# Fitting a nanobody to the copper chaperone PCu(A)C

The nanobody studied here covers a surface made mostly of β-strands on PCu(A)C, a copper chaperone from Alphaproteobacteria. Nonpolar side chains and exposed backbone lie there among lysines, an arginine and other polar residues.

Target sequence: MMRWMMTLLAGLLTAVAADAHEAAGQHGGRTTDVGAYHVELVAKGETVDLFVTNAKQEPVSAGGFKGAAILVLGGKATRIPLAPAEGNRLSGTAPMALGERPKGAVQLTGPDGATANGKLH

Starting nanobody: QLQLVESGGGLVQPGGSLRLSCEASGFTYNVNEDYWYRQAPGKQRELVAFILRGSLTAYADSVKGRFTISRDNAKNTVYLQMNSLRPEDTAIYYCAKIVDYGDYTYDYWGKGTPVTVSS

Predicted structure:
């Protein structure tokens, strides 16, 4: 009589919280706070997208918002207007393909006409 | 007429300080963005600093910690305090404003104020 004891090693998946300065957002962009909103800036080629969430991290419709990205490109400040697109996205076009993480700021004007800024590190 | 006039430039020794002023006239106060640029002889115009509505500021790496941009809305004036000046800061300094009027955005430039940092 041989008893085989199979030891099942239950792998406990420990969720490791990756704390990063300027934690990457859901779209792989840079996040910052702008007034009462959280925003994520995503630059791909010449396209600049801004995704807006509220304090509860819920998507906020972009309708009624007005935005801008003010980026330092080649030693020059460049203002890129951002207009409402689908869902919680504002979008605009840069005059050139964007490099990695240019310094600058994001400006957002809400439906109430209030304007706030967030710094991009 | 809408005008920007820079002042406060001049000759200063290395390590010295200057304060530039950019006085605006003819503007209704809807300015979102104020800039200082500079252009050295034979070089492209480069950003020095900017200030947004709500006092958010940013600086070129070459001047960070030495220069400070500020704005006095009551006087329609933007300042650039320049400390610890170096010969490589020698340039013509320009202020610029970004102004919204309705759905349109306009930029305005001053004529420049020369700064020379030399023994």
């Amino acid at each position: 009589m041989m008893r085989w004891m199979m030891t099942l090693l239950a792998g406990l998946l420990t969720a490791v919280a990756a704390d990063a300065h300027e934690a990457a957002g859901q779209h792989g962009g840079r996040t910052t706070d702008v007034g009462a909103y959280h925003v994520e800036l995503v630059a791909k080629g010449e396209t600049v997208d801004l995704f807006v969430t509220n304090a509860k991290q819920e998507p906020v419709s972009a309708g009624g918002f007005k935005g801008a990205a003010i980026l330092v490109l080649g030693g020059k400040a460049t203002r890129i207007p951002l207009a409402p697109a689908e869902g919680n996205r504002l979008s605009g076009t840069a005059p050139m393909a964007l490099g990695e993480r240019p310094k600058g700021a994001v400006q957002l004007t809400g439906p109430d006409g209030a304007t706030a800024n967030g710094k991009l590190h | 007429q809408l005008q920007l006039v820079e002042s406060g430039g001049g000759l200063v020794q290395p390590g010295g300080s200057l304060r530039l002023s950019c006085e605006a006239s003819g503007f209704t106060y809807n300015v979102n963005e104020d800039y200082w640029y500079r252009q050295a002889p034979g070089k492209q115009r480069e950003l020095v600093a900017f200030i947004l509505r709500g006092s958010l500021t940013a600086y070129a790496d070459s001047v960070k910690g030495r220069f400070t941009i500020s704005r006095d809305n009551a006087k329609n004036t933007v300042y650039l305090q320049m400390n610890s000046l170096r010969p490589e800061d020698t340039a013509i300094y320009y202020c610029a404003k970004i102004v919204d009027y309705g759905d349109y955005t306009y930029d305005y430039w001053g004529k420049g104020t020369p700064v020379t940092v030399s023994s």

Numbering runs sequentially along each chain and follows no antibody scheme. All structures and binding outcomes here are computed predictions, not measurements.

At the start, the binder's CDR2 lies against target Ile70, Gly104, Ala105 and Asn117 through Lys119. CDR1 meets target Ala77 and Arg79, while framework residues reach Val72, Gly75 through Ala77, and Lys103. Each variant is made from, and compared with, the best design so far, called the working design. All substitutions are in the binder.

## Tyr35 to His, Leu52 to Lys and Asp100 to Glu

What follows from changing all three CDRs at once? The variant scores far below the starting design. Before the change, Tyr35 rests on target Ala77, Leu52 lies against target Asn117, and Asp100 grazes target Lys66. The variant cannot be placed reliably on the target, so its contacts are unknown, and no single substitution can be blamed.

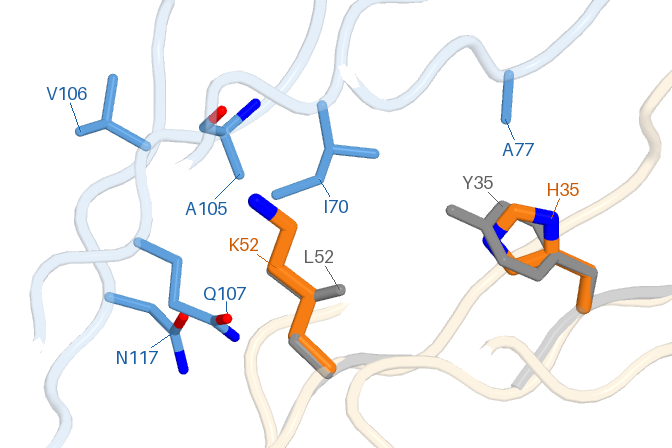
Leu52 to Lys and Tyr35 to His are overlaid on the earlier pose, with old side chains gray, new ones orange and target residues, including Ala77 and Asn117, blue. Dashes in these pictures mark polar contacts in a single prediction; some don't hold up in repeat predictions, and the text doesn't count them.

## Leu56 to Trp

How does a large ring fare in CDR2? It is predicted to weaken binding. Leu56 fits against target Ala105, Asn117, Gly118 and Lys119. Tryptophan may be too bulky for that spot, although no dependable structure emerges to show it.

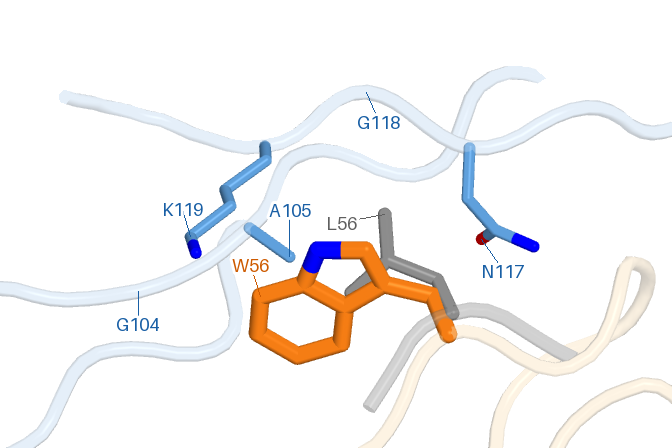
Leu56 to Trp is shown beside target Ala105 and Asn117 through Lys119.

## Glu33 to Phe

What if an aromatic ring replaces this CDR1 acid? The substitution is expected to hurt. Glu33 lies against target Arg79 and forms a salt bridge with it. The variant's placement is uncertain, but phenylalanine cannot supply that charge pairing, which may explain the loss.

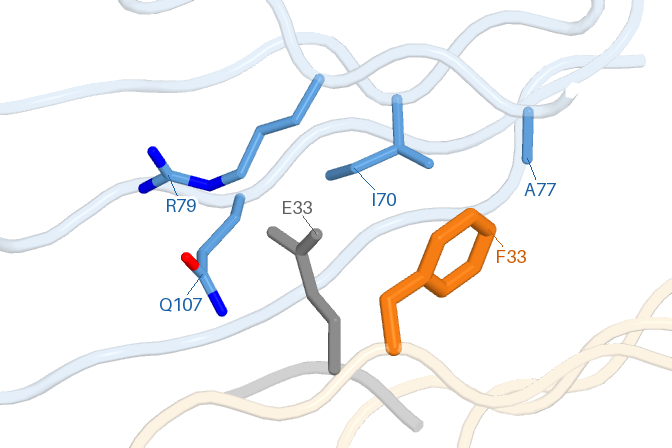
Glu33 to Phe appears with target Ile70, Ala77, Arg79 and Gln107.

## Asn32 to Ser, Tyr35 to Arg and Leu56 to Ile

Do these CDR1 and CDR2 substitutions help or hurt? Together they make a much poorer predicted binder, with no clear bound position. Asn32 only brushes target Gln107, whereas Tyr35 and Leu56 both sit against the target. Arginine at 35 would bring positive charge toward target Lys76 and Arg79, a plausible cost that this combination cannot isolate.

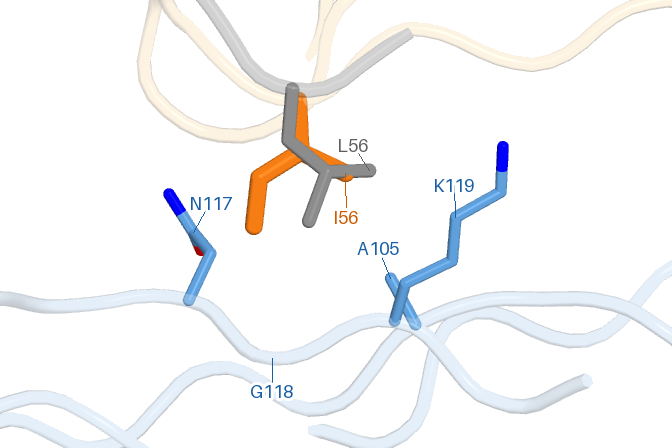
Leu56 to Ile is overlaid on the earlier pose near target Ala105 and Asn117 through Lys119.

## Ile98 to Val

What does trimming one carbon from a CDR3 side chain do? It is predicted to strengthen binding. Isoleucine and valine both make only glancing contact with target Arg79, so the contacts do not explain the gain. Val98 is carried forward in the working design.

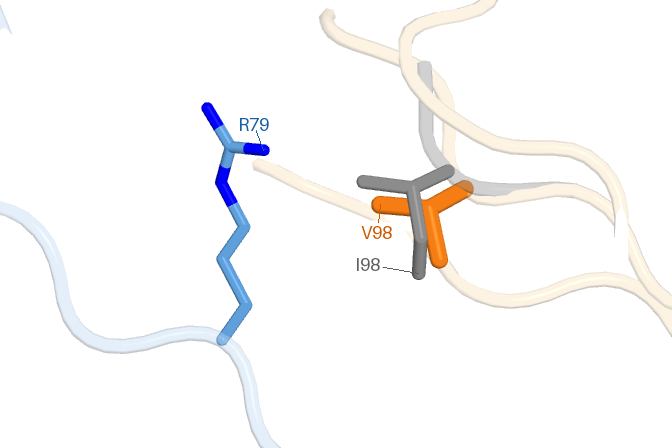
Ile98 to Val is shown near target Arg79.

## Phe50 to Val

How does a smaller nonpolar residue do at this CDR2 position? It is expected to reduce affinity sharply. In the working design, the Phe50 ring spans target Ile70 and Ala105. Valine is probably too short to cover this nonpolar patch, and the variant has no trustworthy placement.

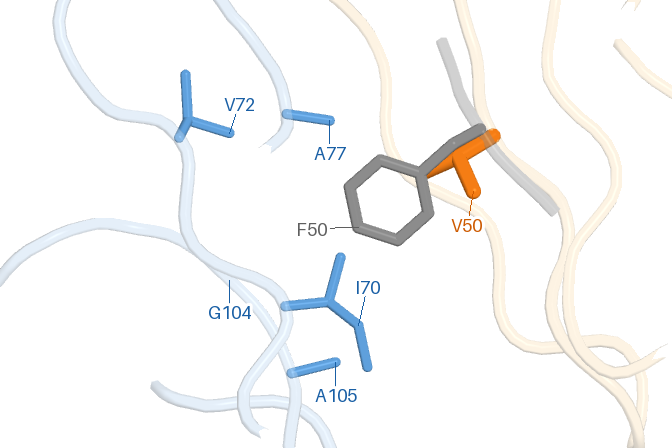
Phe50 to Val is drawn with target Ile70, Val72, Ala77, Gly104 and Ala105.

## Glu33 to Ile

What happens with a branched hydrocarbon in place of the acid? This variant scores below the working design. Ile33 still lies against target Arg79, and both it and binder Leu52 gain contact with target Ile70. The salt bridge is gone, however, and the added packing apparently fails to repay it.

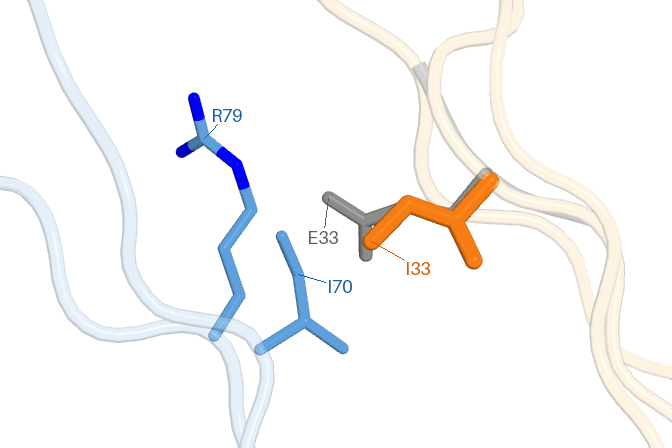
Glu33 to Ile appears beside target Ile70 and Arg79.

## Glu33 to Asp, Leu52 to Val and Thr57 to Glu

How do two shortened side chains and an added acid fare? They are predicted to weaken binding greatly, and the bound arrangement is unresolved. Aspartate keeps the charge but may fall short of target Arg79, as valine may of target Asn117. Thr57 makes a backbone hydrogen bond with target Lys119, and whether Glu57 preserves it is unknown.

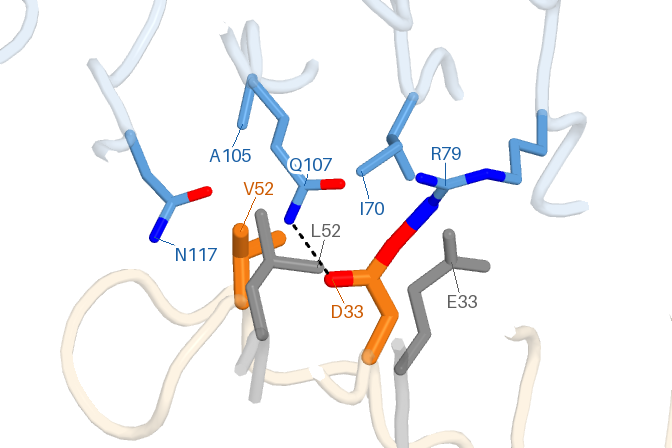
Leu52 to Val and Glu33 to Asp are shown with target Ile70, Arg79 and Asn117.

## Leu56 to Ile

Does moving the side chain's branch point matter? Predicted binding stays about the same. Isoleucine loses touch with target Ala105 but keeps Asn117, Gly118 and Lys119, suggesting that this residue need not reach Ala105. The working design retains leucine.

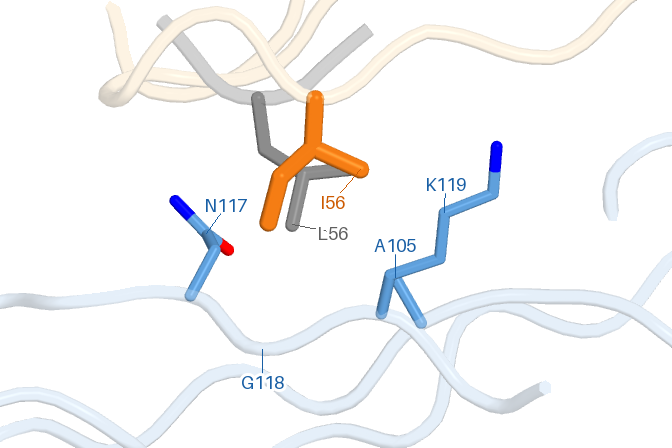
Leu56 to Ile is drawn against target Ala105 and Asn117 through Lys119.

## Glu33 to Ile, Leu56 to Val and Thr105 to Val

What comes of putting a branched nonpolar residue in each CDR? The result scores far below the working design and cannot be positioned with confidence. Ile33 gives up the salt bridge to target Arg79, and Val56 shortens a side chain lying on target Asn117 through Lys119. Binder Thr105 has no steady contact to lose. Ile33 alone is already expected to hurt, but the contacts leave the larger drop unexplained.

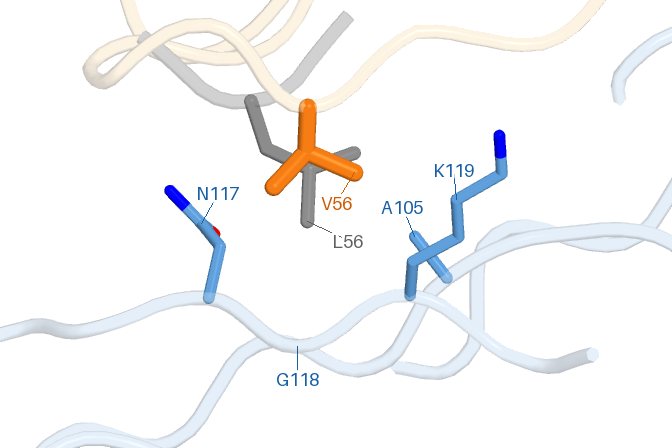
Leu56 to Val appears near target Ala105 and Asn117 through Lys119.

## Tyr35 to Asp

How does a small acid in CDR1 suit this positively charged surface? It is expected to hurt badly. Tyr35 rests on target Ala77, whose methyl group offers a carboxylate no partner. No reliable complex emerges, but lost ring packing and a partly buried charge are plausible causes.

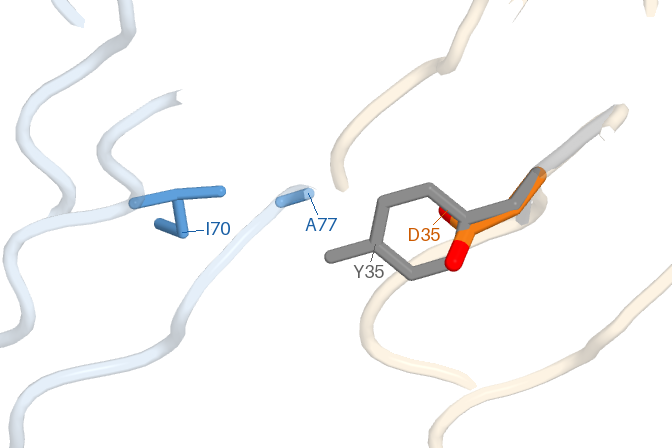
Tyr35 to Asp is overlaid on the earlier pose beside target Ile70 and Ala77.

## Leu56 to Tyr

What does a ring tipped with a hydroxyl do here? It makes a poorer predicted binder. Tyrosine keeps contact with target Ala105, Asn117 and Lys119 but loses Gly118. Taken with tryptophan, this suggests that rings settle less well than compact side chains over the glycine.

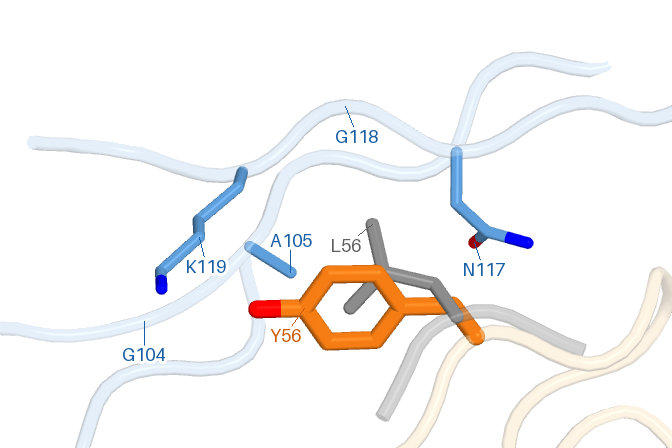
Leu56 to Tyr is shown with target Gly104, Ala105 and Asn117 through Lys119.

## Arg53 to Asn, Gly54 to Ala and Leu56 to Ile

Which way does changing the CDR2 turn move the design? Affinity is expected to fall. Position 53 trades faint contacts with target Gln107, Thr109 and Thr115 for one with Asn117, which position 54 stops brushing. Ile56 holds target Asn117 and Lys119 but loses Ala105 and Gly118. Elsewhere, binder Phe50 gains target Gly104 and binder Tyr37 loses its packing against target Lys76. Since Ile56 alone is about neutral, the other substitutions or the combination probably carry the cost.

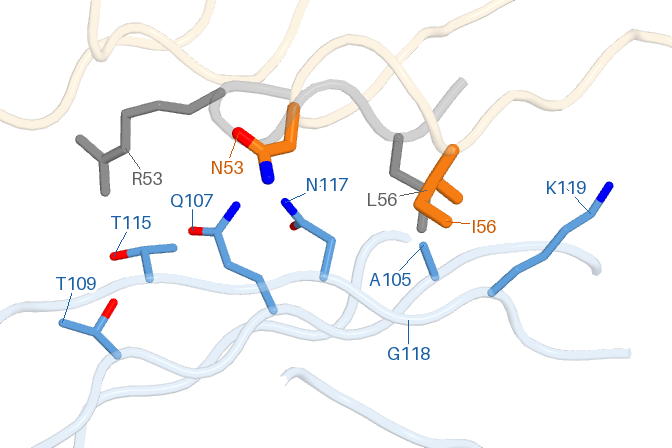
Leu56 to Ile and Arg53 to Asn appear with target Gln107, Thr115 and Asn117 through Lys119.

## Thr105 to Leu

What if this CDR3 residue becomes longer and nonpolar? The substitution is predicted to strengthen binding greatly. Threonine has no lasting contact, whereas leucine reaches target Arg79, perhaps against the hydrocarbon part of its side chain. Binder Glu33 stops packing against that arginine but keeps the salt bridge. Binder Asn32 also gains a hydrogen bond to target Gln107, and binder Leu52 meets target Ile70. Leu105 joins Val98 in the working design.

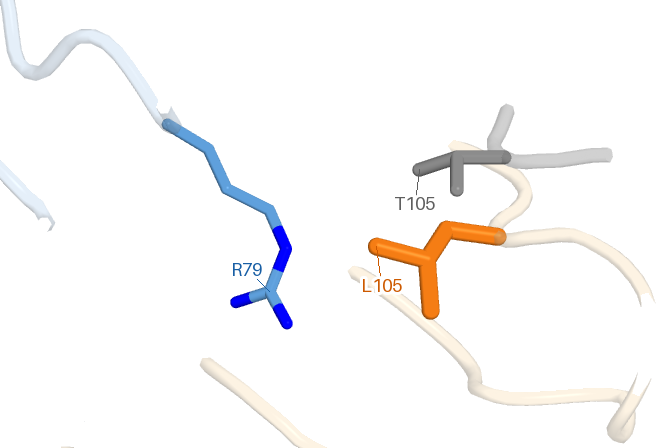
Thr105 to Leu is drawn beside target Arg79.

## Ser55 to Asn, Leu56 to Val and Ala58 to Val

How do these neighboring CDR2 substitutions fare together? They score far above the working design. Ala58 has no steady contact, but Val58 sits against target Lys103 and Gly104. Val56 keeps target Asn117 through Lys119 while releasing Ala105, and position 55 has no lasting contact before or after.

Binder Tyr59 gains a backbone hydrogen bond to target Lys103 and binder Phe50 reaches target Ala77, although binder Asn32 loses its bond to target Gln107. The new packing at 58 is a plausible contributor, but no variant isolates it. All three substitutions enter the working design.

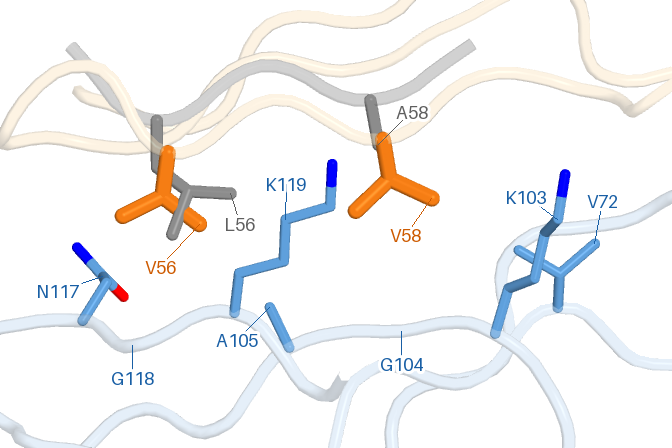
Leu56 to Val and Ala58 to Val are shown with target Lys103, Gly104 and Asn117 through Lys119.

## Val58 to Glu

What does an acid do near the target's lysines? Expected affinity is essentially unchanged. Glu58 stays against target Lys103, loses Gly104 and forms a salt bridge with Lys119. Binder Leu47 gains target Lys76, while binder Phe50 exchanges target Ala77 for Gly104. The gains and losses appear to balance, and Val58 stays.

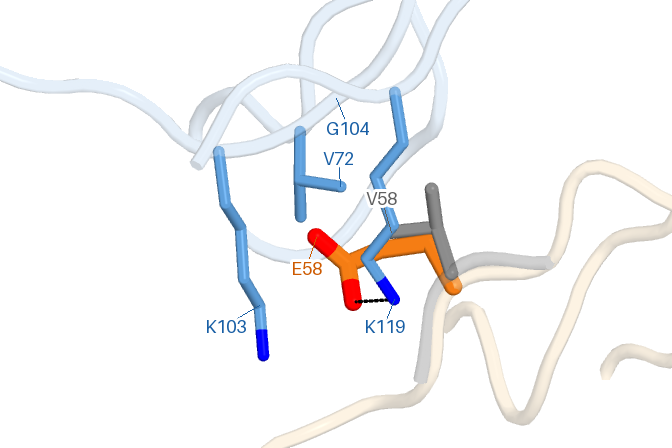
Val58 to Glu appears with target Val72, Lys103, Gly104 and Lys119.

## The final design and what this target wants

The best design overall carries Ser55 to Asn, Leu56 to Val, Ala58 to Val, Ile98 to Val and Thr105 to Leu. It is a far better predicted binder than the start, and its interface is modelled with confidence.

Final nanobody: QLQLVESGGGLVQPGGSLRLSCEASGFTYNVNEDYWYRQAPGKQRELVAFILRGNVTVYADSVKGRFTISRDNAKNTVYLQMNSLRPEDTAIYYCAKVVDYGDYLYDYWGKGTPVTVSS

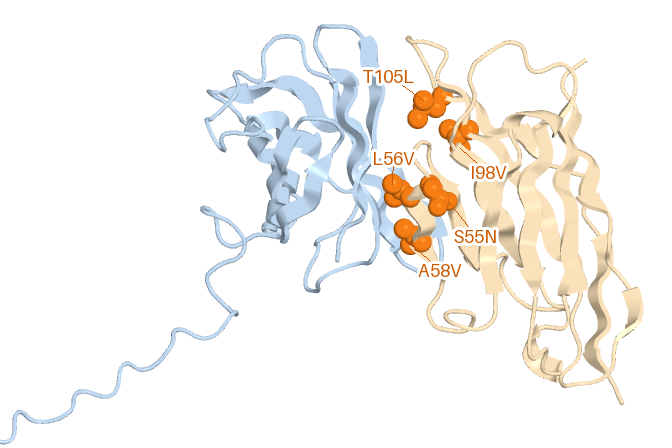
The final complex has the target in pale blue and the binder in pale orange, with side chains that differ from the start as orange spheres.

The predictions favor aromatic side chains at binder positions 35 and 50, over the nonpolar patch of target Ile70, Ala77 and Ala105, with binder Leu47 and Leu52 alongside. Around them, binder Tyr37, Leu47, Arg53, Thr57 and Tyr59 make hydrogen bonds involving backbone atoms. The binder's Glu33, Asp61 and Asp100 pair with target Arg79, Lys103 and Lys66, respectively, though only Glu33 is varied alone.

Near target Arg79, the favored binder residues are glutamate at 33, valine at 98 and leucine at 105. Binder position 56 suits a compact aliphatic side chain, and 58 accepts valine or glutamate, both of which reach target Lys103. The predictions argue against rings at 56, nonpolar replacements at 33, a small acid at 35 and shrinking Phe50 to valine.